Client: The target is a MarR family transcriptional regulator from Bacillales.

Target sequence: MDEVKTQDRENTMREIYSILEGGLQREMHKAEYKLVSEWVSGFNLEERATVLNMLKELTNKHIRID

Starting binder: DSAIERLIRGFSPEARRSVYNTRRPLRILFRDYKKDEISRRSFEFFLDIIREVSEFLLVLKGVSPREADRAIRRLIREVRAEQ

Computed backbone of the complex, before any changes:
């Protein structure tokens, strides 16, 4: 149970980074990783899951990256 | 009393915390942009995402969409003015 929950949290963070990099169409720079880390640190586990789902929709529908 | 504090006074404790938790990432975003550590395109990308996500999380915490939009736009204006 705890190991699965820990892996789910880590997987959620990795997915958030991956989705954002997909939207940027490049790897994030160090400053950008720090920004995202600070932003996500204010969310509890349920909020992180919600944010992940929103990011999937936002990067698919609304965000254009050069 | 700042203007943002007046706007969120009626929010639940959870919603107020969400607004306050958004200050720090916004401060980092504006600072990094001012220092040319992120491009204008990246700045606009992250600002838009933080704004939309923050507004939606407020709605989930019982804030009307109009009030959520007003609070987050005000927060962004106040953080920008600090820079």
């Amino acid at each position: 149970m705890d190991e699965v929950k820990t892996q789910d949290r880590e997987n959620t963070m990795r997915e958030i980074y991956s989705i954002l990099e997909g939207g940027l169409q490049r790897e994030m720079h160090k400053a950008e990783y720090k920004l995202v880390s600070e932003w996500v640190s204010g969310f509890n586990l349920e909020e992180r899951a919600t944010v992940l789902n929103m990011l999937k929709e936002l990067t698919n529908k609304h965000i254009r990256i050069d | 009393d700042s203007a943002i504090e007046r706007l969120i006074r009626g929010f639940s404790p959870e919603a107020r915390r969400s607004v306050y938790n958004t200050r720090r990432p916004l401060r980092i975003l504006f600072r990094d942009y001012k220092k040319d550590e992120i491009s204008r395109r990246s700045f606009e990308f992250f600002l838009d995402i933080i704004r939309e996500v923050s507004e939606f999380l407020l709605v989930l915490k019982g804030v009307s969409p109009r009030e959520a939009d007003r609070a987050i736009r005000r927060l962004i204006r106040e953080v920008r003015a600090e820079q």

Consultant: All structures and outcomes here are a structural model's predictions, plausible but never measured.

Client: Round one changes the binder's phenylalanine 45 to asparagine, glutamate 52 to aspartate and leucine 57 to histidine. What happens?

Consultant: All sit on helix 3. Phe45 lies against target Leu20, Gly23 and Leu24, Glu52 against target Leu58, and Leu57 against target Phe43. Computed binding goes down sharply, and no reliable bound arrangement emerges. Lost hydrophobic contact is the likely cause, though no single substitution can be blamed. The starting design remains the baseline.

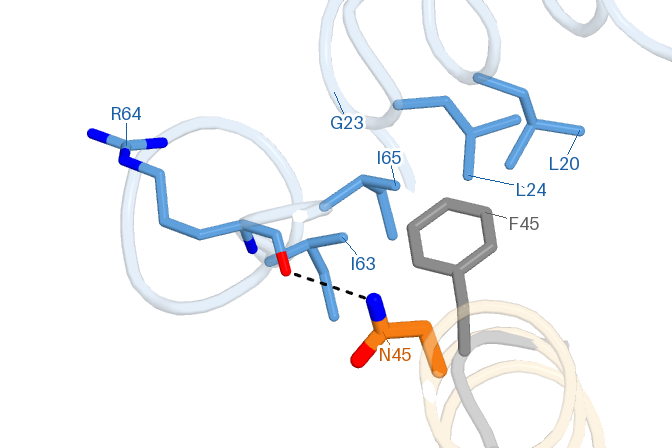
Phenylalanine 45 to asparagine, with the old side chain gray, the new one orange, and target residues including Leu20, Gly23 and Leu24 blue. Only one of the repeated predictions is pictured each time, with dashes for its possible hydrogen bonds; the text counts only contacts that most of the models share.

Client: What about asparagine 21 to arginine, arginine 41 to lysine and leucine 60 to glutamate?

Consultant: Asn21 hydrogen-bonds to the target's Gly42 backbone, Arg41 forms a salt bridge with target Asp66, and Leu60 grazes target Thr50. Predicted affinity is essentially unchanged, so the baseline stays. Arg21 keeps the hydrogen bond, touches target Phe43 and pairs with target Glu47, while Lys41 nearly loses Asp66. These effects may cancel.

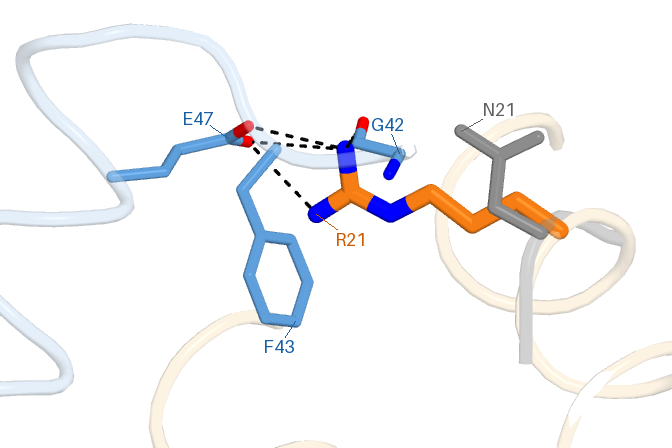
Asparagine 21 to arginine, beside target Gly42, Phe43 and Glu47.

Client: And aspartate 69 to glutamate?

Consultant: Asp69, on helix 4, has no lasting contact with the target. Computed binding holds level. Glu69 keeps the charge and also stays clear of the interface, and it is not adopted.

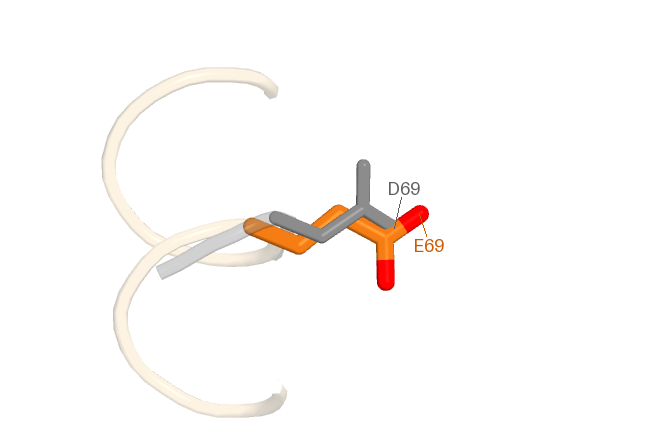
Aspartate 69 to glutamate, with no target residue nearby.

Client: Next come phenylalanine 45 to tyrosine, phenylalanine 46 to methionine and isoleucine 50 to methionine.

Consultant: Phe45 covers the patch around target Gly23. Phe46 nestles among target Leu24, Met28, Glu32, Leu35 and Val36, and Ile50 meets target Trp39. The set is predicted to destabilize the complex and is dropped. Tyr45 and Met50 keep their contacts, and Tyr45 adds a hydrogen bond to the target's Leu20 backbone. Met46 retains only Leu35 and Val36, making an underfilled pocket the leading suspect.

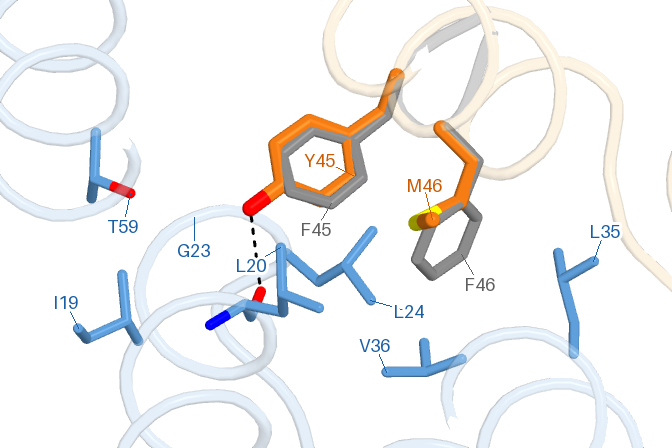
Phenylalanine 45 to tyrosine and phenylalanine 46 to methionine, near target Leu20, Leu24, Leu35 and Val36.

Client: How about isoleucine 38 to methionine, arginine 41 to glutamine and phenylalanine 45 to leucine?

Consultant: Ile38, in a loop, touches target Glu32, Arg41 pairs with target Asp66, and Phe45 spans target Leu20, Gly23 and Leu24. Predicted affinity decreases, and the baseline stands. Met38 adds target Ala31, but Gln41 loses the salt bridge and Leu45 reaches only Leu24. The binder's Phe46 and Ile49 also shed contacts, suggesting generally looser packing.

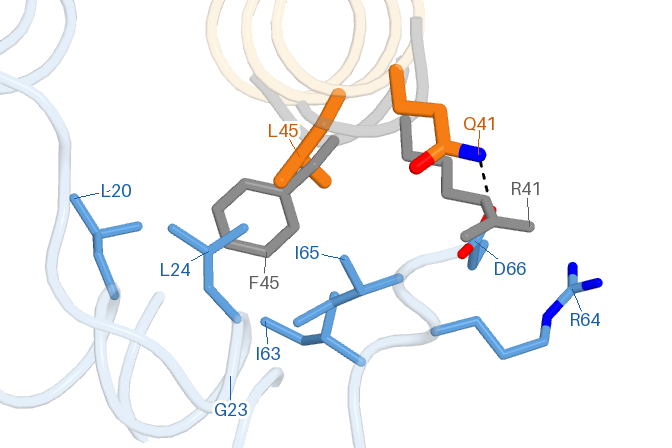
Phenylalanine 45 to leucine and arginine 41 to glutamine, near target Leu20, Leu24 and Asp66.

Client: Round six has asparagine 21 to lysine, arginine 24 to lysine and phenylalanine 56 to leucine.

Consultant: Asn21 bonds to target Gly42, Arg24 pairs with target Glu38, and Phe56 rests on target Thr50 and Met54. Computed binding hardly moves, so nothing carries forward. Both lysines preserve the polar links. Leu56 loses Thr50, perhaps offset by the binder's Leu57 settling against target Val51 and Met54.

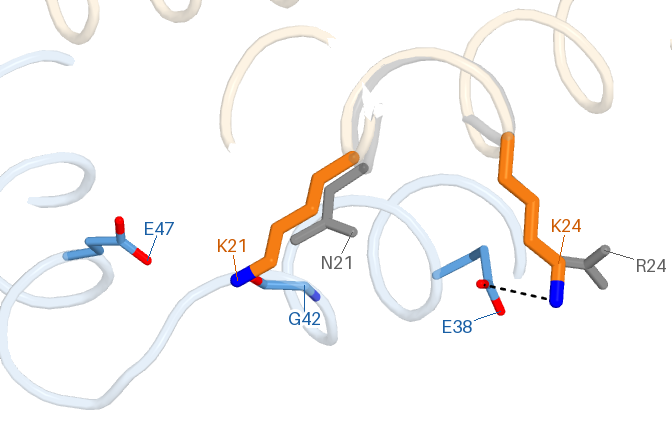
Asparagine 21 to lysine and arginine 24 to lysine, with target Glu38, Gly42 and Glu47.

Client: What does phenylalanine 56 to arginine do?

Consultant: It replaces the helix 3 ring resting on target Thr50 and Met54. This is predicted to stabilize the complex and becomes the baseline. Arg56 lies along target Met54 and Leu58 and forms a salt bridge with target Glu57. The binder's Leu57 gains the same contacts as in the previous round, so the benefit more likely comes from arginine's longer reach.

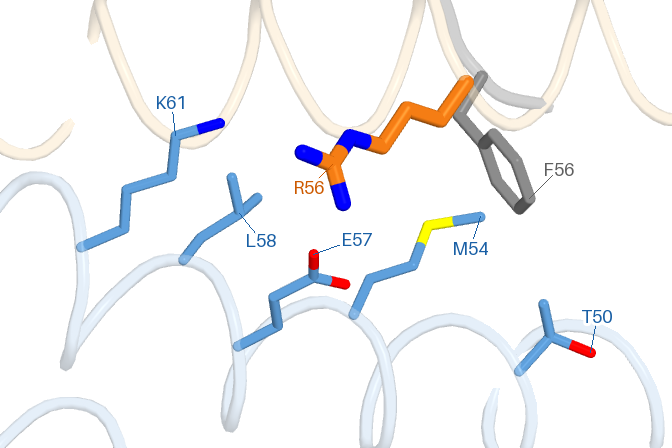
Phenylalanine 56 to arginine, among target Thr50, Met54, Glu57 and Leu58.

Client: Then glutamate 14 to aspartate, aspartate 32 to leucine and phenylalanine 46 to alanine?

Consultant: Glu14 sits near the like-charged target Glu47, Asp32 brushes target Ala31, and Phe46 fills the pocket between target Leu24 and Val36. Predicted affinity decreases steeply, and the set is discarded. Asp14 still faces a like charge and Leu32 leans on Ala31, while Ala46 scarcely reaches target Leu35. The emptied pocket probably dominates.

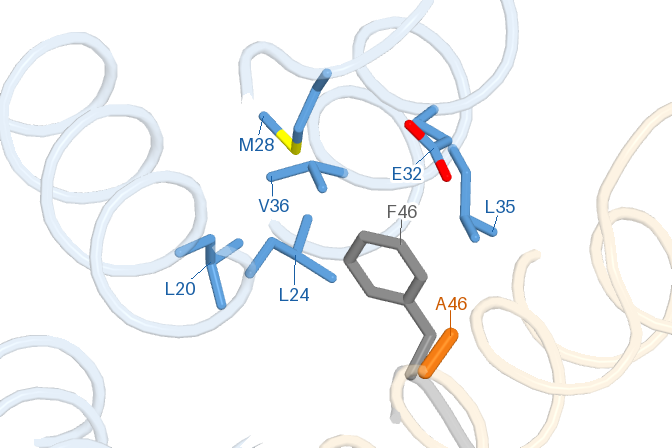
Phenylalanine 46 to alanine, with target Leu24, Met28, Leu35 and Val36.

Client: And phenylalanine 46 to asparagine alone?

Consultant: This isolates the ring in that same pocket. Computed binding goes down drastically, leaving no dependable placement for the binder, so Phe46 stays. A small polar amide presumably cannot fill the space or repay the cost of shedding water there.

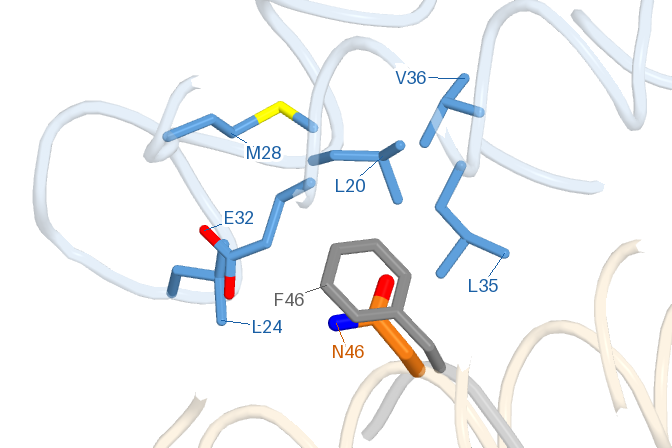
Phenylalanine 46 to asparagine, with target Leu24, Met28, Leu35 and Val36.

Client: Round ten brings arginine 24 to lysine, aspartate 48 to histidine and arginine 56 to tryptophan.

Consultant: Arg24 pairs with target Glu38, Asp48 skims target His62, and Arg56 engages target Met54, Glu57 and Leu58. Predicted affinity is about the same, and the baseline holds. Lys24 keeps its salt bridge, His48 finds no stable partner, and Trp56 rests on Met54 and Glu57. Reaching Glu57 may therefore matter more than pairing with its charge.

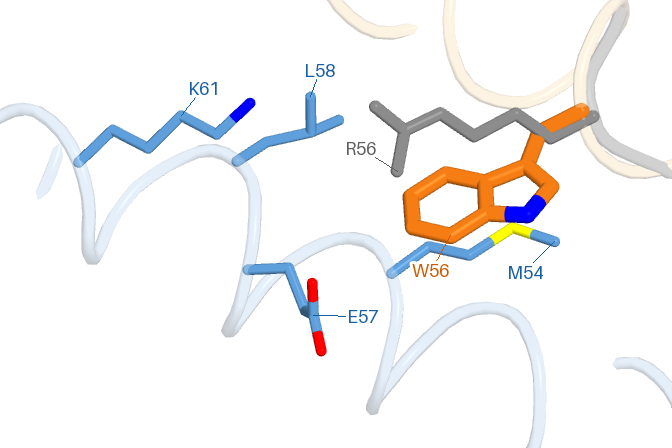
Arginine 56 to tryptophan, beside target Met54, Glu57 and Leu58.

Client: What about arginine 74 to glutamine?

Consultant: Arg74 is on helix 4, off the interface. There is no appreciable change in computed binding, and Arg74 stays. Gln74 also lacks a target partner. Elsewhere, the binder's Arg31 no longer sits close to the like-charged target Lys34, without evident benefit.

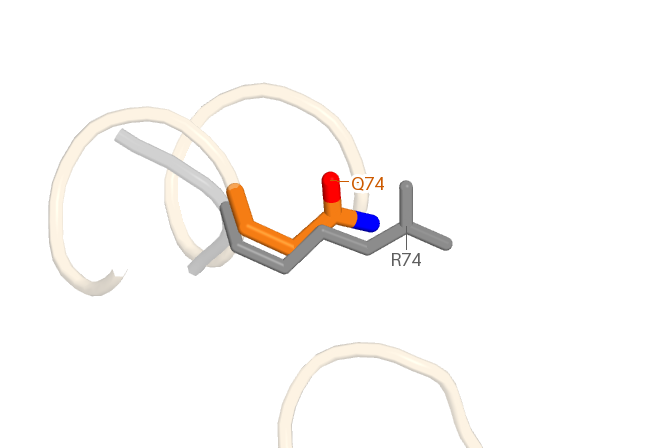
Arginine 74 to glutamine, with no target residue within range.

Client: Next are aspartate 1 to serine, serine 39 to aspartate and aspartate 48 to arginine.

Consultant: Asp1 and Ser39 are loop residues without persistent target contacts, and Asp48, on helix 3, just reaches target His62. Predicted affinity increases, and all three enter the baseline. Only Arg48 engages the target, at Ile63. The binder's Ile38, Phe45 and Ile49 pick up target Glu32, Arg64 and Ile63 respectively, while its Ser42 loses a hydrogen bond to Glu32. A closer hold on the target's C-terminal loop plausibly explains the gain, though Arg48 is not tested alone.

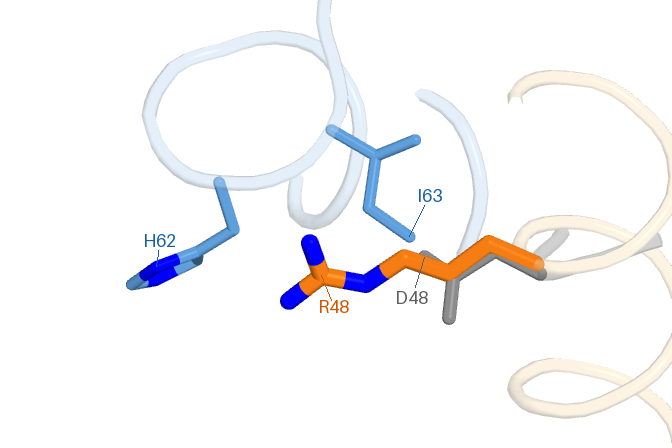
Aspartate 48 to arginine, next to target His62 and Ile63.

Client: How do isoleucine 38 to alanine, arginine 41 to glutamine and leucine 60 to alanine fare?

Consultant: Ile38 touches target Glu32, and Leu60 grazes target Thr50 and Met54. Arg41 now rests on target Ile65 and hydrogen-bonds to the Asp66 backbone. Computed binding goes down, so none is kept. Both alanines lose contact, Gln41 merely touches Asp66, and the binder's Phe45 and Ile49 let go of target Ile63. The hold on that loop seems to weaken.

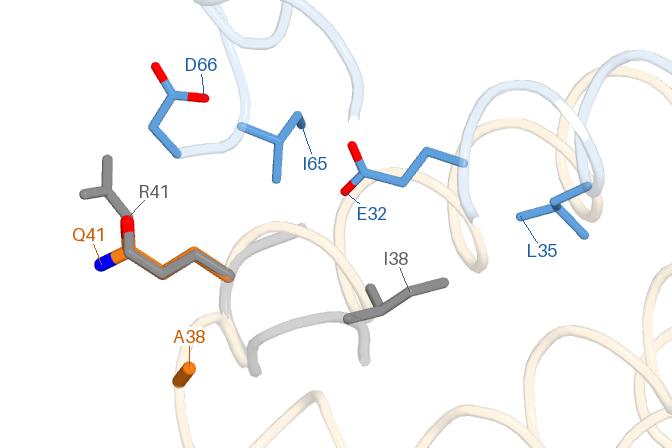
Arginine 41 to glutamine and isoleucine 38 to alanine, with target Glu32, Ile65 and Asp66.

Client: And isoleucine 49 to methionine?

Consultant: Ile49 sits among target Leu20, Trp39, Leu55 and Ile63. The complex is predicted to be about as stable, and the baseline stays. Met49 trades Leu20 and Ile63 for target Leu58. The binder's Val53 gains target Leu55 as other contacts with the terminal loop fade, apparently an even exchange.

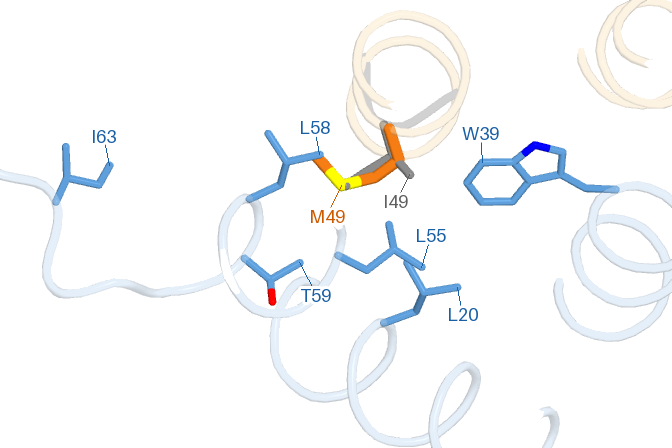
Isoleucine 49 to methionine, among target Leu20, Trp39, Leu55, Leu58 and Ile63.

Client: What happens with phenylalanine 45 to aspartate?

Consultant: Phe45 now touches target Thr59, Ile63 and Arg64 as well as Leu20, Gly23 and Leu24. The substitution is predicted to destabilize the complex and is set aside. Asp45 forms a salt bridge with target Arg26 but otherwise keeps only Leu24, and the binder's Arg48 releases Ile63. The new charge pair probably cannot replace the ring's broad packing.

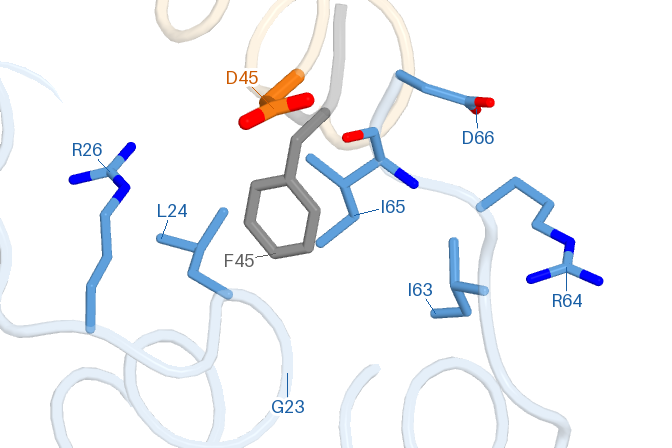
Phenylalanine 45 to aspartate, near target Leu24, Arg26 and Ile63.

Client: How about leucine 60 to isoleucine?

Consultant: Leu60 only brushes target Thr50 and Met54. Predicted affinity stays level, and Leu60 is retained. Ile60 makes the same glancing contacts, as might be expected of a similar side chain at the rim.

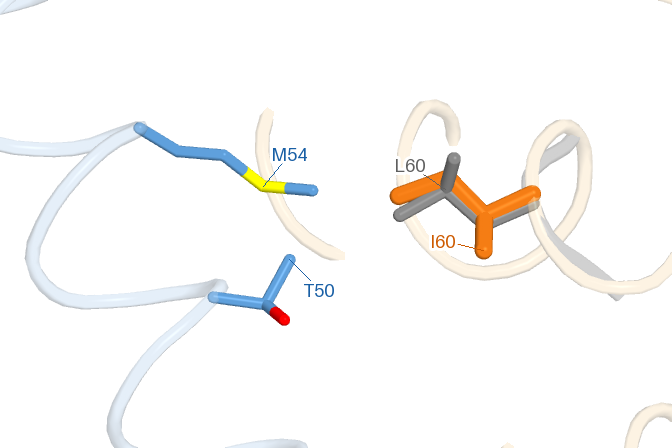
Leucine 60 to isoleucine, beside target Thr50 and Met54.

Client: And aspartate 32 to phenylalanine?

Consultant: Asp32, on helix 2, lightly touches target Ala31. Computed binding is much the same, so the baseline is unchanged. Phe32 lies against target Ala31, Lys34 and Leu35, and the contacts do not explain why this brings no gain.

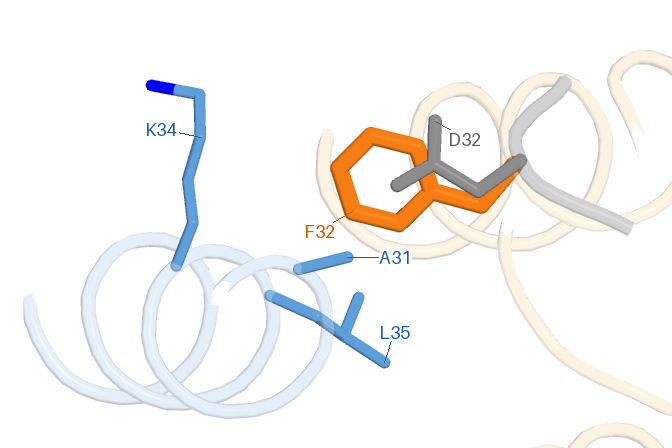
Aspartate 32 to phenylalanine, with target Ala31, Lys34 and Leu35.

Client: Which design is best overall?

Consultant: The round twelve design, whose predicted affinity exceeds that of the starting binder. It carries aspartate 1 to serine, serine 39 to aspartate, aspartate 48 to arginine and phenylalanine 56 to arginine.

Final binder: SSAIERLIRGFSPEARRSVYNTRRPLRILFRDYKKDEIDRRSFEFFLRIIREVSERLLVLKGVSPREADRAIRRLIREVRAEQ

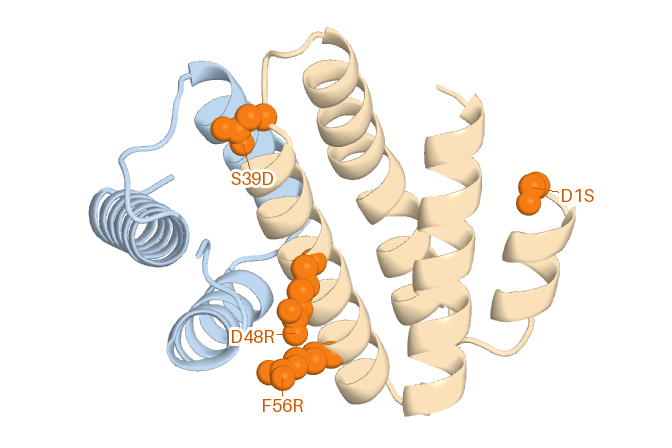
The final complex, with the target pale blue, the binder pale orange and side chains that differ from the start as orange spheres.

Client: So what does this target want from a binder?

Consultant: The predictions favor a hydrophobic face on helix 3, led by Phe46 in the pocket between target Leu24 and Val36, and Phe45 across target Leu20, Gly23 and Leu24. The binder's Ile49, Ile50, Val53 and Leu57 extend that face over target Trp39, Phe43, Val51, Met54 and Leu55, with methionine tolerated at 49. Helix 2 adds nonpolar contact with target Leu35 and Trp39, plus arginine or lysine at 24 for target Glu38.

Around this core they favor long side chains: one at 56 that reaches target Glu57, and probably arginines at 41 and 48 against the target's terminal loop. Substitutions tried alone at binder positions 32, 60, 69 and 74 offer little. Above all, the predictions argue against small or polar residues at 45 and 46, even when a new salt bridge forms.